Designing a minibinder against an insect U2A'/phosphoprotein 32 family protein

The surface covered by the binder was a patch of strands and adjoining loops, where exposed aromatic side chains lay among polar and charged ones. It belonged to a U2A'/phosphoprotein 32 family A C-terminal domain-containing protein from Neoptera, and the sequence used may be just one domain. All structures and binding effects here were predicted by computer, not measured in a laboratory.

Target sequence: MAKRLTEEMVIARTKISDLSKIKRLNCWGSELVDVSLLRRIPNVEVLSLSINKIDTLVDFQFCKRLEELYIRQNDIRNLHEVVYLQNLTNLKNLWLGENPCCNTDGYRLAVIKALPQLQKLDNVAITQEELRDSQRRGKALCHPEDAHEESEEEYVAEVA

Starting binder: MTVLEIVKKYGSDLPKLKKALRRFVEKHKLKPAKKFIKNDNPHEIHDAMKRYLIENGLEHLYQ

In silico complex, binder last:
Amino acid sequence: MAKRLTEEMVIARTKISDLSKIKRLNCWGSELVDVSLLRRIPNVEVLSLSINKIDTLVDFQFCKRLEELYIRQNDIRNLHEVVYLQNLTNLKNLWLGENPCCNTDGYRLAVIKALPQLQKLDNVAITQEELRDSQRRGKALCHPEDAHEESEEEYVAEVA
Amino acid sequence: MTVLEIVKKYGSDLPKLKKALRRFVEKHKLKPAKKFIKNDNPHEIHDAMKRYLIENGLEHLYQ
């Protein structure tokens, strides 16, 4: 059974009943899969969701004020999921380590390329050299729906 | 209690997390790990404790 983040859990952890006022939420190790409730927590700045079973980042795009996301030890398999974080202009610190997507060749530079607003990835500061390398040789990530179209265009262009 | 169980139970309350981890370090005689608990970032505390235990063949104390 997929465990869902509930309003009851959030209130118990934060002692804040008005979800719109929550700035920091820690729900470590809660066996969570479904975090769609985050769509009702738009002003959160720090999310600690490590040691869960979350397999998508789609719901995090609604947290427009997010500055720090700790999602270590989860089940994110598709590295393209980080594209959902692109419009989080305040996002400075992402800890995505120990997710299956981390086994992707070129993982670090691909994330840095997709999220140039980041200052730290997996607790290691992003250097100017990494930022340059990511722009030159980082693997391009696309929204899952758009990835199919971009691949076909790139392939056709190369042949032509 | 393992480190993972301590983090799950106390991870949202830094003072309680630190207290539980100090007791853990004392119980298992892990003096070198005391320095990790001084950090005010619970995610860094967790990472340091996990790596220390794995590197020293003590993974059973983590999980």
């Amino acid at each position: 059974m997929a465990k869902r983040l509930t309003e009851e859990m959030v209130i118990a952890r934060t002692k804040i009943s008005d979800l719109s006022k929550i700035k920091r939420l820690n729900c470590w190790g809660s066996e969570l899969v479904d975090v769609s409730l985050l769509r009702r927590i738009p002003n959160v700045e720090v999310l600690s969701l490590s040691i869960n079973k979350i397999d998508t980042l789609v719901d995090f795009q609604f947290c427009k004020r997010l500055e720090e996301l700790y999602i270590r030890q989860n089940d994110i398999r598709n590295l393209h999921e980080v594209v959902y974080l692109q419009n989080l202009t305040n996002l400075k610190n992402l800890w995505l380590g120990e997710n299956p997507c981390c086994n992707t060749d070129g993982y670090r530079l691909a994330v840095i390329k997709a999220l140039p607003q980041l200052q730290k990835l997996d607790n290691v500061a992003i250097t100017q050299e990494e930022l340059r390398d990511s722009q030159r040789r980082g693997k391009a990530l696309c929204h899952p729906e758009d990835a199919h179209e971009e691949s076909e265009e790139e392939y056709v262009a190369e042949v032509a | 209690m393992t480190v993972l169980e301590i983090v799950k139970k106390y991870g949202s309350d830094l003072p309680k997390l630190k207290k539980a981890l100090r007791r853990f370090v004392e119980k298992h005689k892990l003096k070198p790990a005391k320095k990790f608990i001084k950090n005010d970032n619970p995610h860094e505390i967790h990472d340091a404790m996990k790596r220390y235990l794995i590197e020293n063949g003590l993974e059973h104390l983590y999980q």

The binder, a helical chain of 63 residues, met target W28, G29 and I51 with its first helix, and target W28, Y70, R72 and W95 with its fourth. Each trial mutated the best design so far, called the parent, and was compared with it.

In trial 1, adding P42F+D47M to the binder was predicted to make binding much weaker. Both sites were in helix 4, where P42 had rested on target W28, and D47 had touched target W95 and formed a salt bridge with target R72. The variant could not be placed reliably, so the added bulk and the lost charge were only suspects.

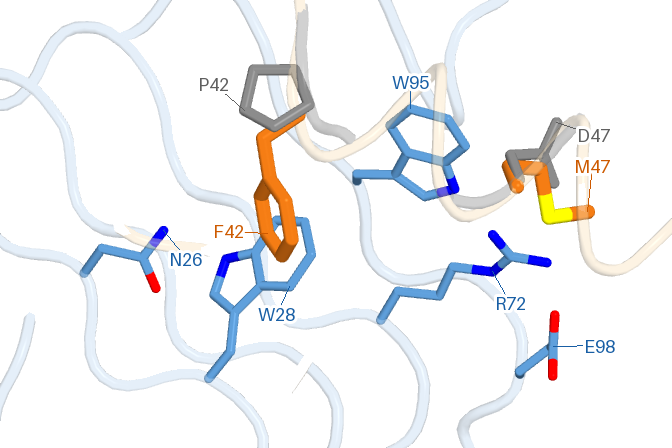
P42F+D47M laid onto the parent's pose near target W28, R72 and W95, with old side chains gray, new ones orange and target residues blue. Throughout, dashed lines are the polar contacts of just the one model drawn; only those that persist from model to model count as bonds in the text.

In trial 2, the sequence containing P42V alone bound more loosely in the prediction. Valine still lay against target W28, so the contacts did not explain the loss. Proline's rigid ring may have helped shape the start of helix 4.

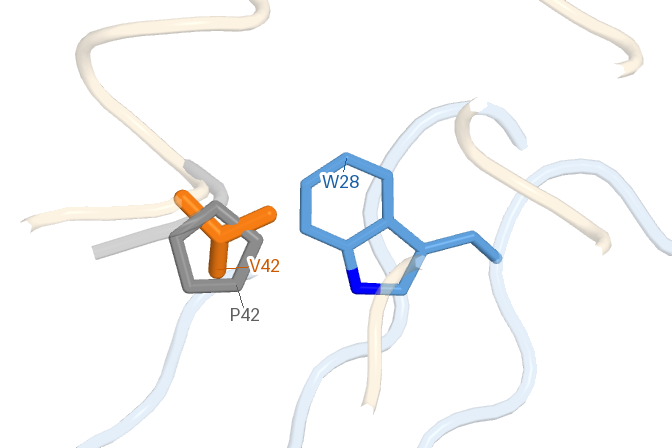
P42V beside target W28.

In trial 3, K50Y rendered the modelled binder far less sticky. K50, in helix 4, had sat near the like charge of target R72, but had also hydrogen-bonded to target Q73 and paired with target E98. No dependable pose emerged with tyrosine, perhaps because it could not replace that salt bridge.

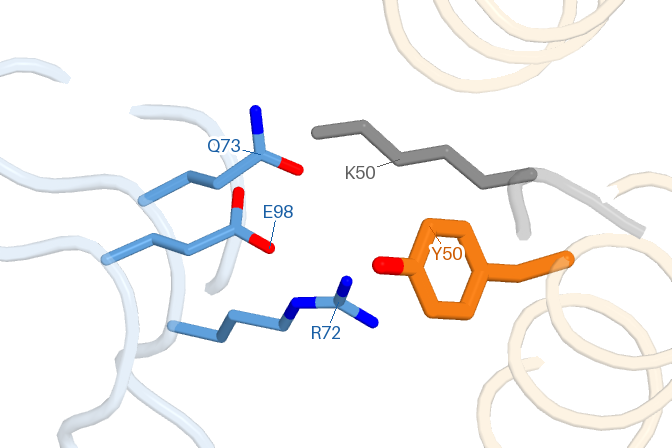
K50Y with target R72, Q73 and E98.

In trial 4, according to the structural model, H43D increased binding. The helix 4 histidine had packed among target W28, S48, Y70 and W95, with a hydrogen bond to S48. Aspartate kept that bond and the aromatic neighbours, and added a hydrogen bond to target S50 and both a salt bridge and a backbone hydrogen bond with target R72. A small carboxylate apparently suited this cluster of hydroxyls and positive charge. Binder N41 also gained a hydrogen bond to target Y70, while binder D47 and K50 lost their proximity to R72. This variant became the parent.

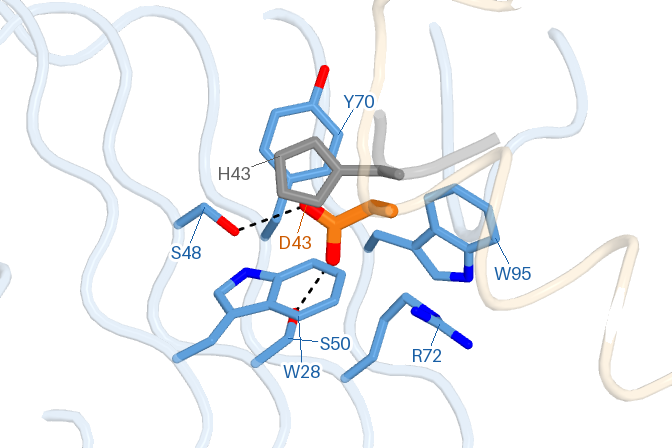
H43D among target W28, S48, S50, Y70, R72 and W95.

In trial 5, once S12N was made, the binder was expected to bind worse. S12, in the loop after helix 1, had hydrogen-bonded to target N26 and the backbone of target W28. Asparagine still touched N26 but bonded instead to the backbone of target R13, evidently a poor exchange.

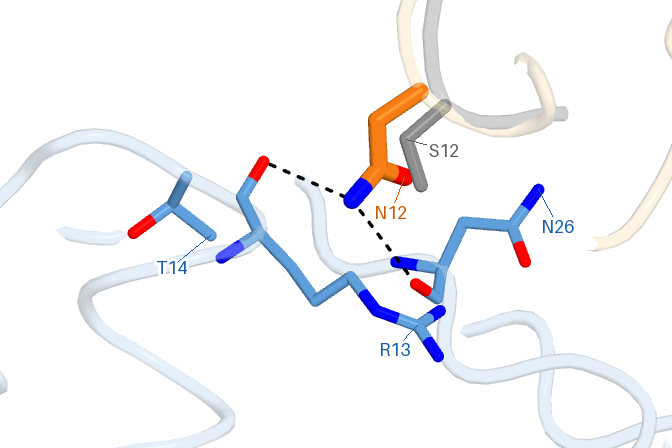
S12N near target R13, T14 and N26, with the old binder laid onto the new pose.

In trial 6, the L4N variant performed far worse than the parent against the modelled target. The helix 1 leucine had leaned on target I51, whereas asparagine found no lasting partner, and binder K50 lost its bond to target Q73. A polar amide was probably a poor match for the greasy isoleucine.

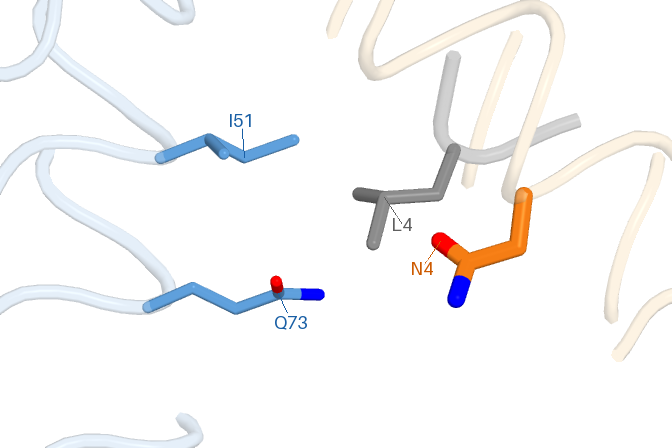
L4N with target I51 and Q73.

In trial 7, adding K8S+H46N was predicted to weaken binding greatly. K8, in helix 1, had lain across target G29 and I51, which serine only grazed. H46, in helix 4, had touched target W28, I51 and R72 and hydrogen-bonded to R72; asparagine kept only W28 and bonded to target Q73. Binder D47 now touched R72, but the D43 salt bridge and the bond from K50 to Q73 vanished. Either shortened side chain could have been responsible.

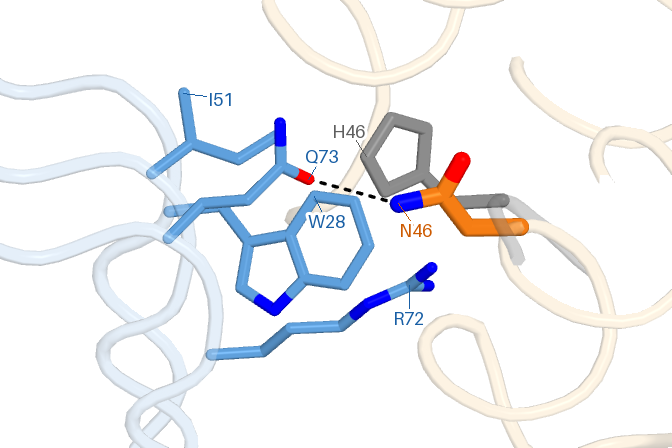
H46N among target W28, I51, R72 and Q73.

In trial 8, the sequence containing D47E bound far more loosely in the model. Like aspartate, glutamate touched target W95 and sat near the negative target E98, while binder E44 lost contact with target N123. So small a change hardly explained the result, though the extra length may have fitted badly.

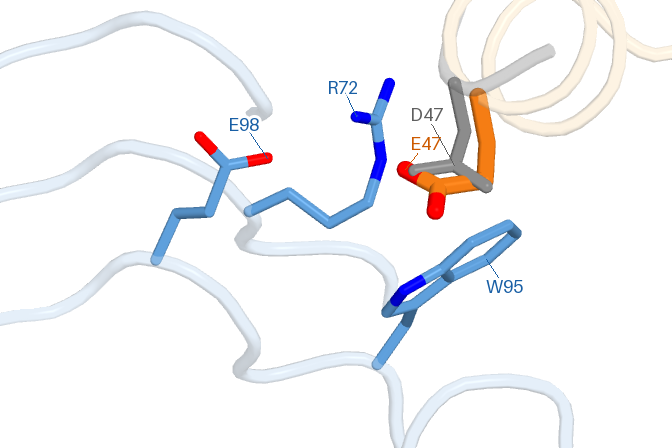
D47E with target R72, W95 and E98.

In trial 9, V7T+D47N left the binder less sticky in the prediction. In helix 1, V7 had touched target W28 and I51, and threonine retained only W28. N47 stayed on target W95 without the like charge beside target E98, but any relief was not enough to improve the pair.

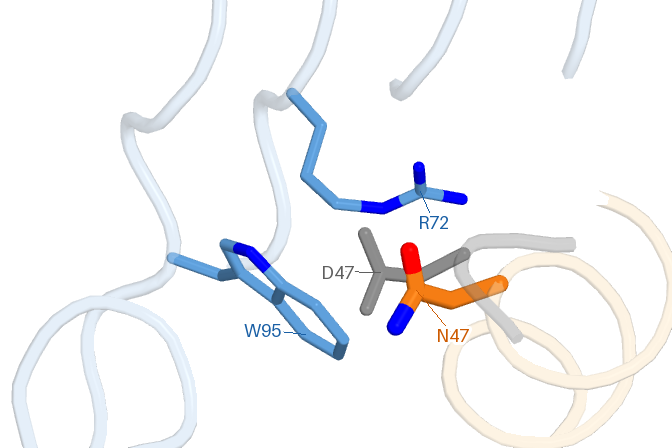
D47N beside target R72 and W95.

In trial 10, the structural model indicated that P42A+Y62F sharply decreased binding. Alanine, like proline, touched target W28. Y62, in helix 5, had brushed target Q73, while phenylalanine, lacking the hydroxyl, made no stable contact. Binder N41 now packed against target Y70, but K8 left target G29 and K50 lost its bond to Q73. Losing proline again was suggestive, though the mutations could not be separated.

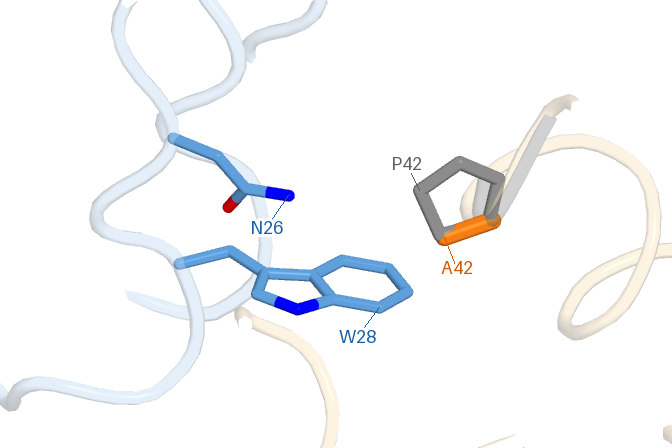
P42A near target N26 and W28.

In trial 11, with V7A+E44V made, the binder was expected to bind better. Alanine kept target W28 and gave up target I51; in helix 4, valine kept target W95 and gave up target N123. These lost contacts did not explain the gain. A nonpolar neighbour may have suited W95 better than glutamate, but neither mutation was tested alone. Both joined H43D in the parent.

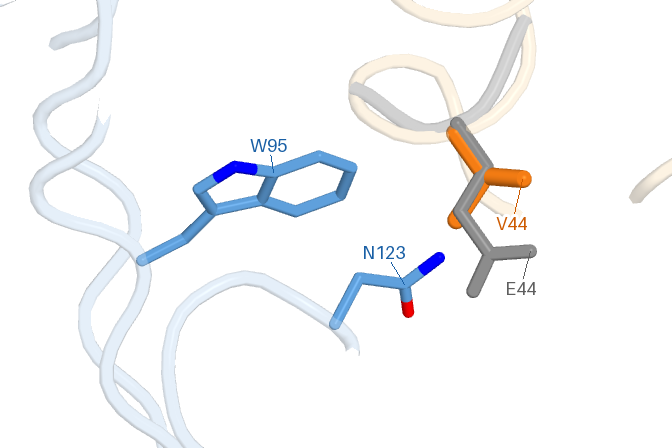
E44V with target W95 and N123.

In trial 12, the L17F variant was predicted to outperform the parent against the target. L17, in helix 2, had made no consistent contact, but phenylalanine reached target W28. The larger ring plausibly covered more of that exposed tryptophan, and it was carried forward.

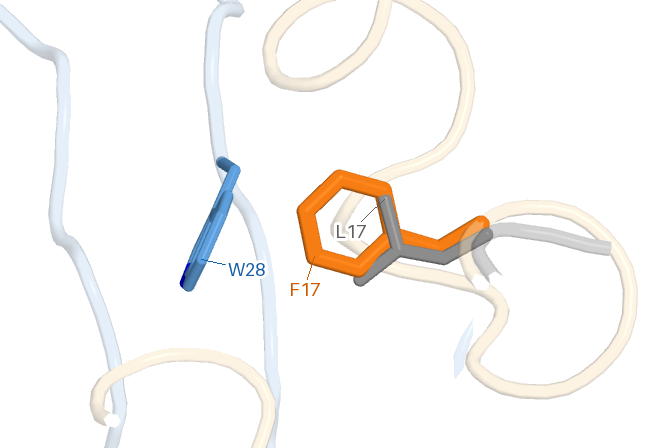
L17F beside target W28.

In trial 13, adding D47L made computed binding much weaker. Aspartate had packed on target W95 near target E98, whereas leucine only skimmed these and target R72. Binder S12 lost its hydrogen bonds to target N26 and W28, and D43 its bond to target S48, suggesting that the whole binder sat less snugly.

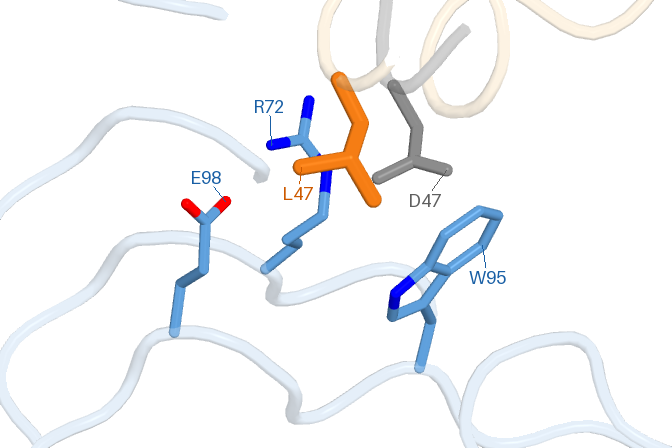
D47L with target R72, W95 and E98.

In trial 14, the sequence containing G11D+N41Y was predicted to bind far more loosely. Both were loop positions: G11 had made a backbone hydrogen bond to target N26, and N41 had bonded to target Y70. The variant's placement was uncertain, and either larger residue might have disturbed its loop.

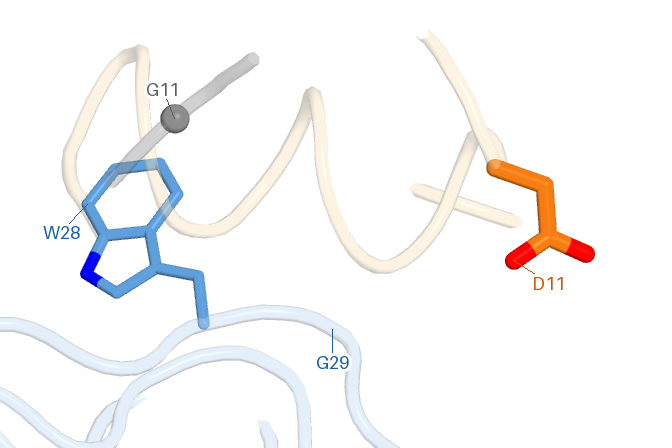
G11D laid onto the parent's pose near target W28 and G29.

In trial 15, K8R+D43G rendered the binder far less sticky in the model, with no trustworthy pose. K8 had covered target G29 and I51. Glycine removed the carboxylate that had engaged target S48, S50 and R72, a likely cause, although the arginine could not be cleared.

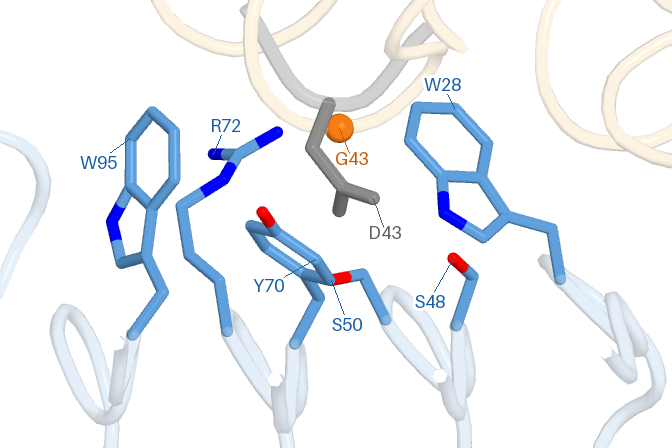
D43G among target W28, S48, S50, Y70, R72 and W95.

In trial 16, according to the structural model, S12A decreased binding. Alanine touched target R13 and N26 but lacked serine's hydrogen bonds to N26 and the backbone of target W28. Together with S12N, this pointed to the value of a short hydroxyl here.

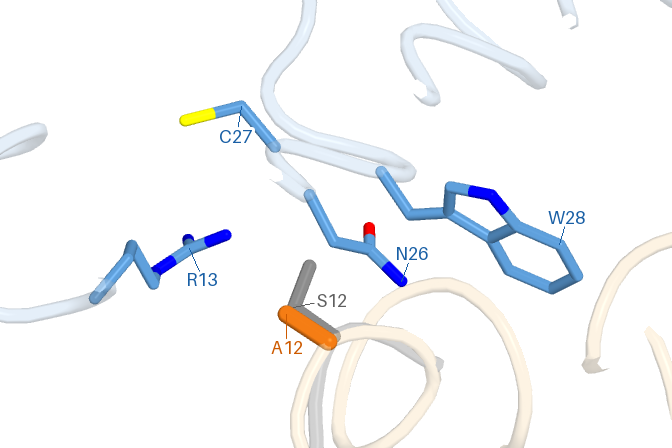
S12A with target R13, N26, C27 and W28.

In trial 17, once F17T+N41Q was made, the binder was expected to bind much worse. Threonine removed the ring that had met target W28, and glutamine lengthened the amide that had bonded to target Y70. With no credible pose, the cause remained open.

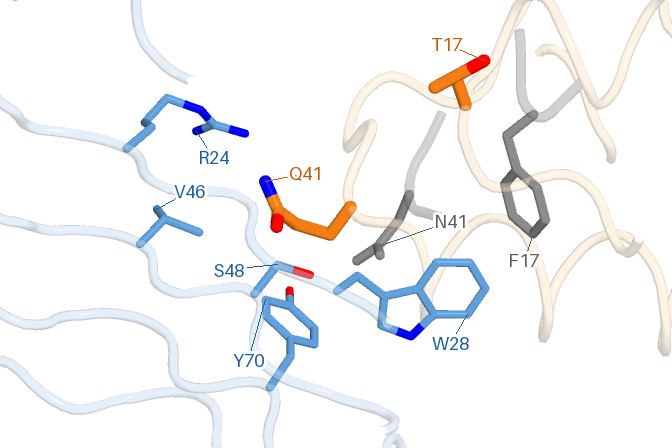
F17T+N41Q near target W28, S48 and Y70.

The best design was therefore that of trial 12, carrying V7A+L17F+H43D+E44V. It was predicted to bind far better than the starting binder, with a confidently modelled interface.

Final binder: MTVLEIAKKYGSDLPKFKKALRRFVEKHKLKPAKKFIKNDNPDVIHDAMKRYLIENGLEHLYQ

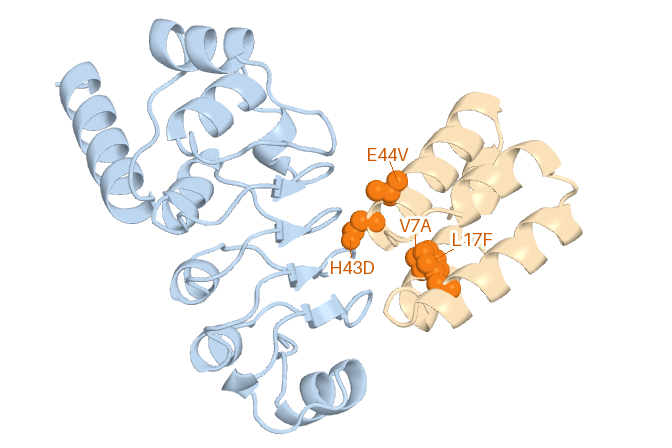
The whole final complex, with the target pale blue, the binder pale orange and the side chains that differ from the start as orange spheres.

Overall, the predictions favored surrounding target W28 with binder A7, P42, H46 and an aromatic ring at position 17, and placing a short acid at 43 to engage target S48, S50 and R72. They favored serine at 12 for target N26 and the W28 backbone, lysine at 50 for target Q73 and E98, and leucine over asparagine at 4. Valine at 44 against target W95, alanine at 7, and the retained K8, G11, N41, H46 and Y62 had support only from paired mutations. The changes to avoid were replacing proline at 42, stripping the hydroxyl from 12 or the charge from 50, and putting glutamate or leucine at 47, where aspartate remained preferred despite its nearness to target E98.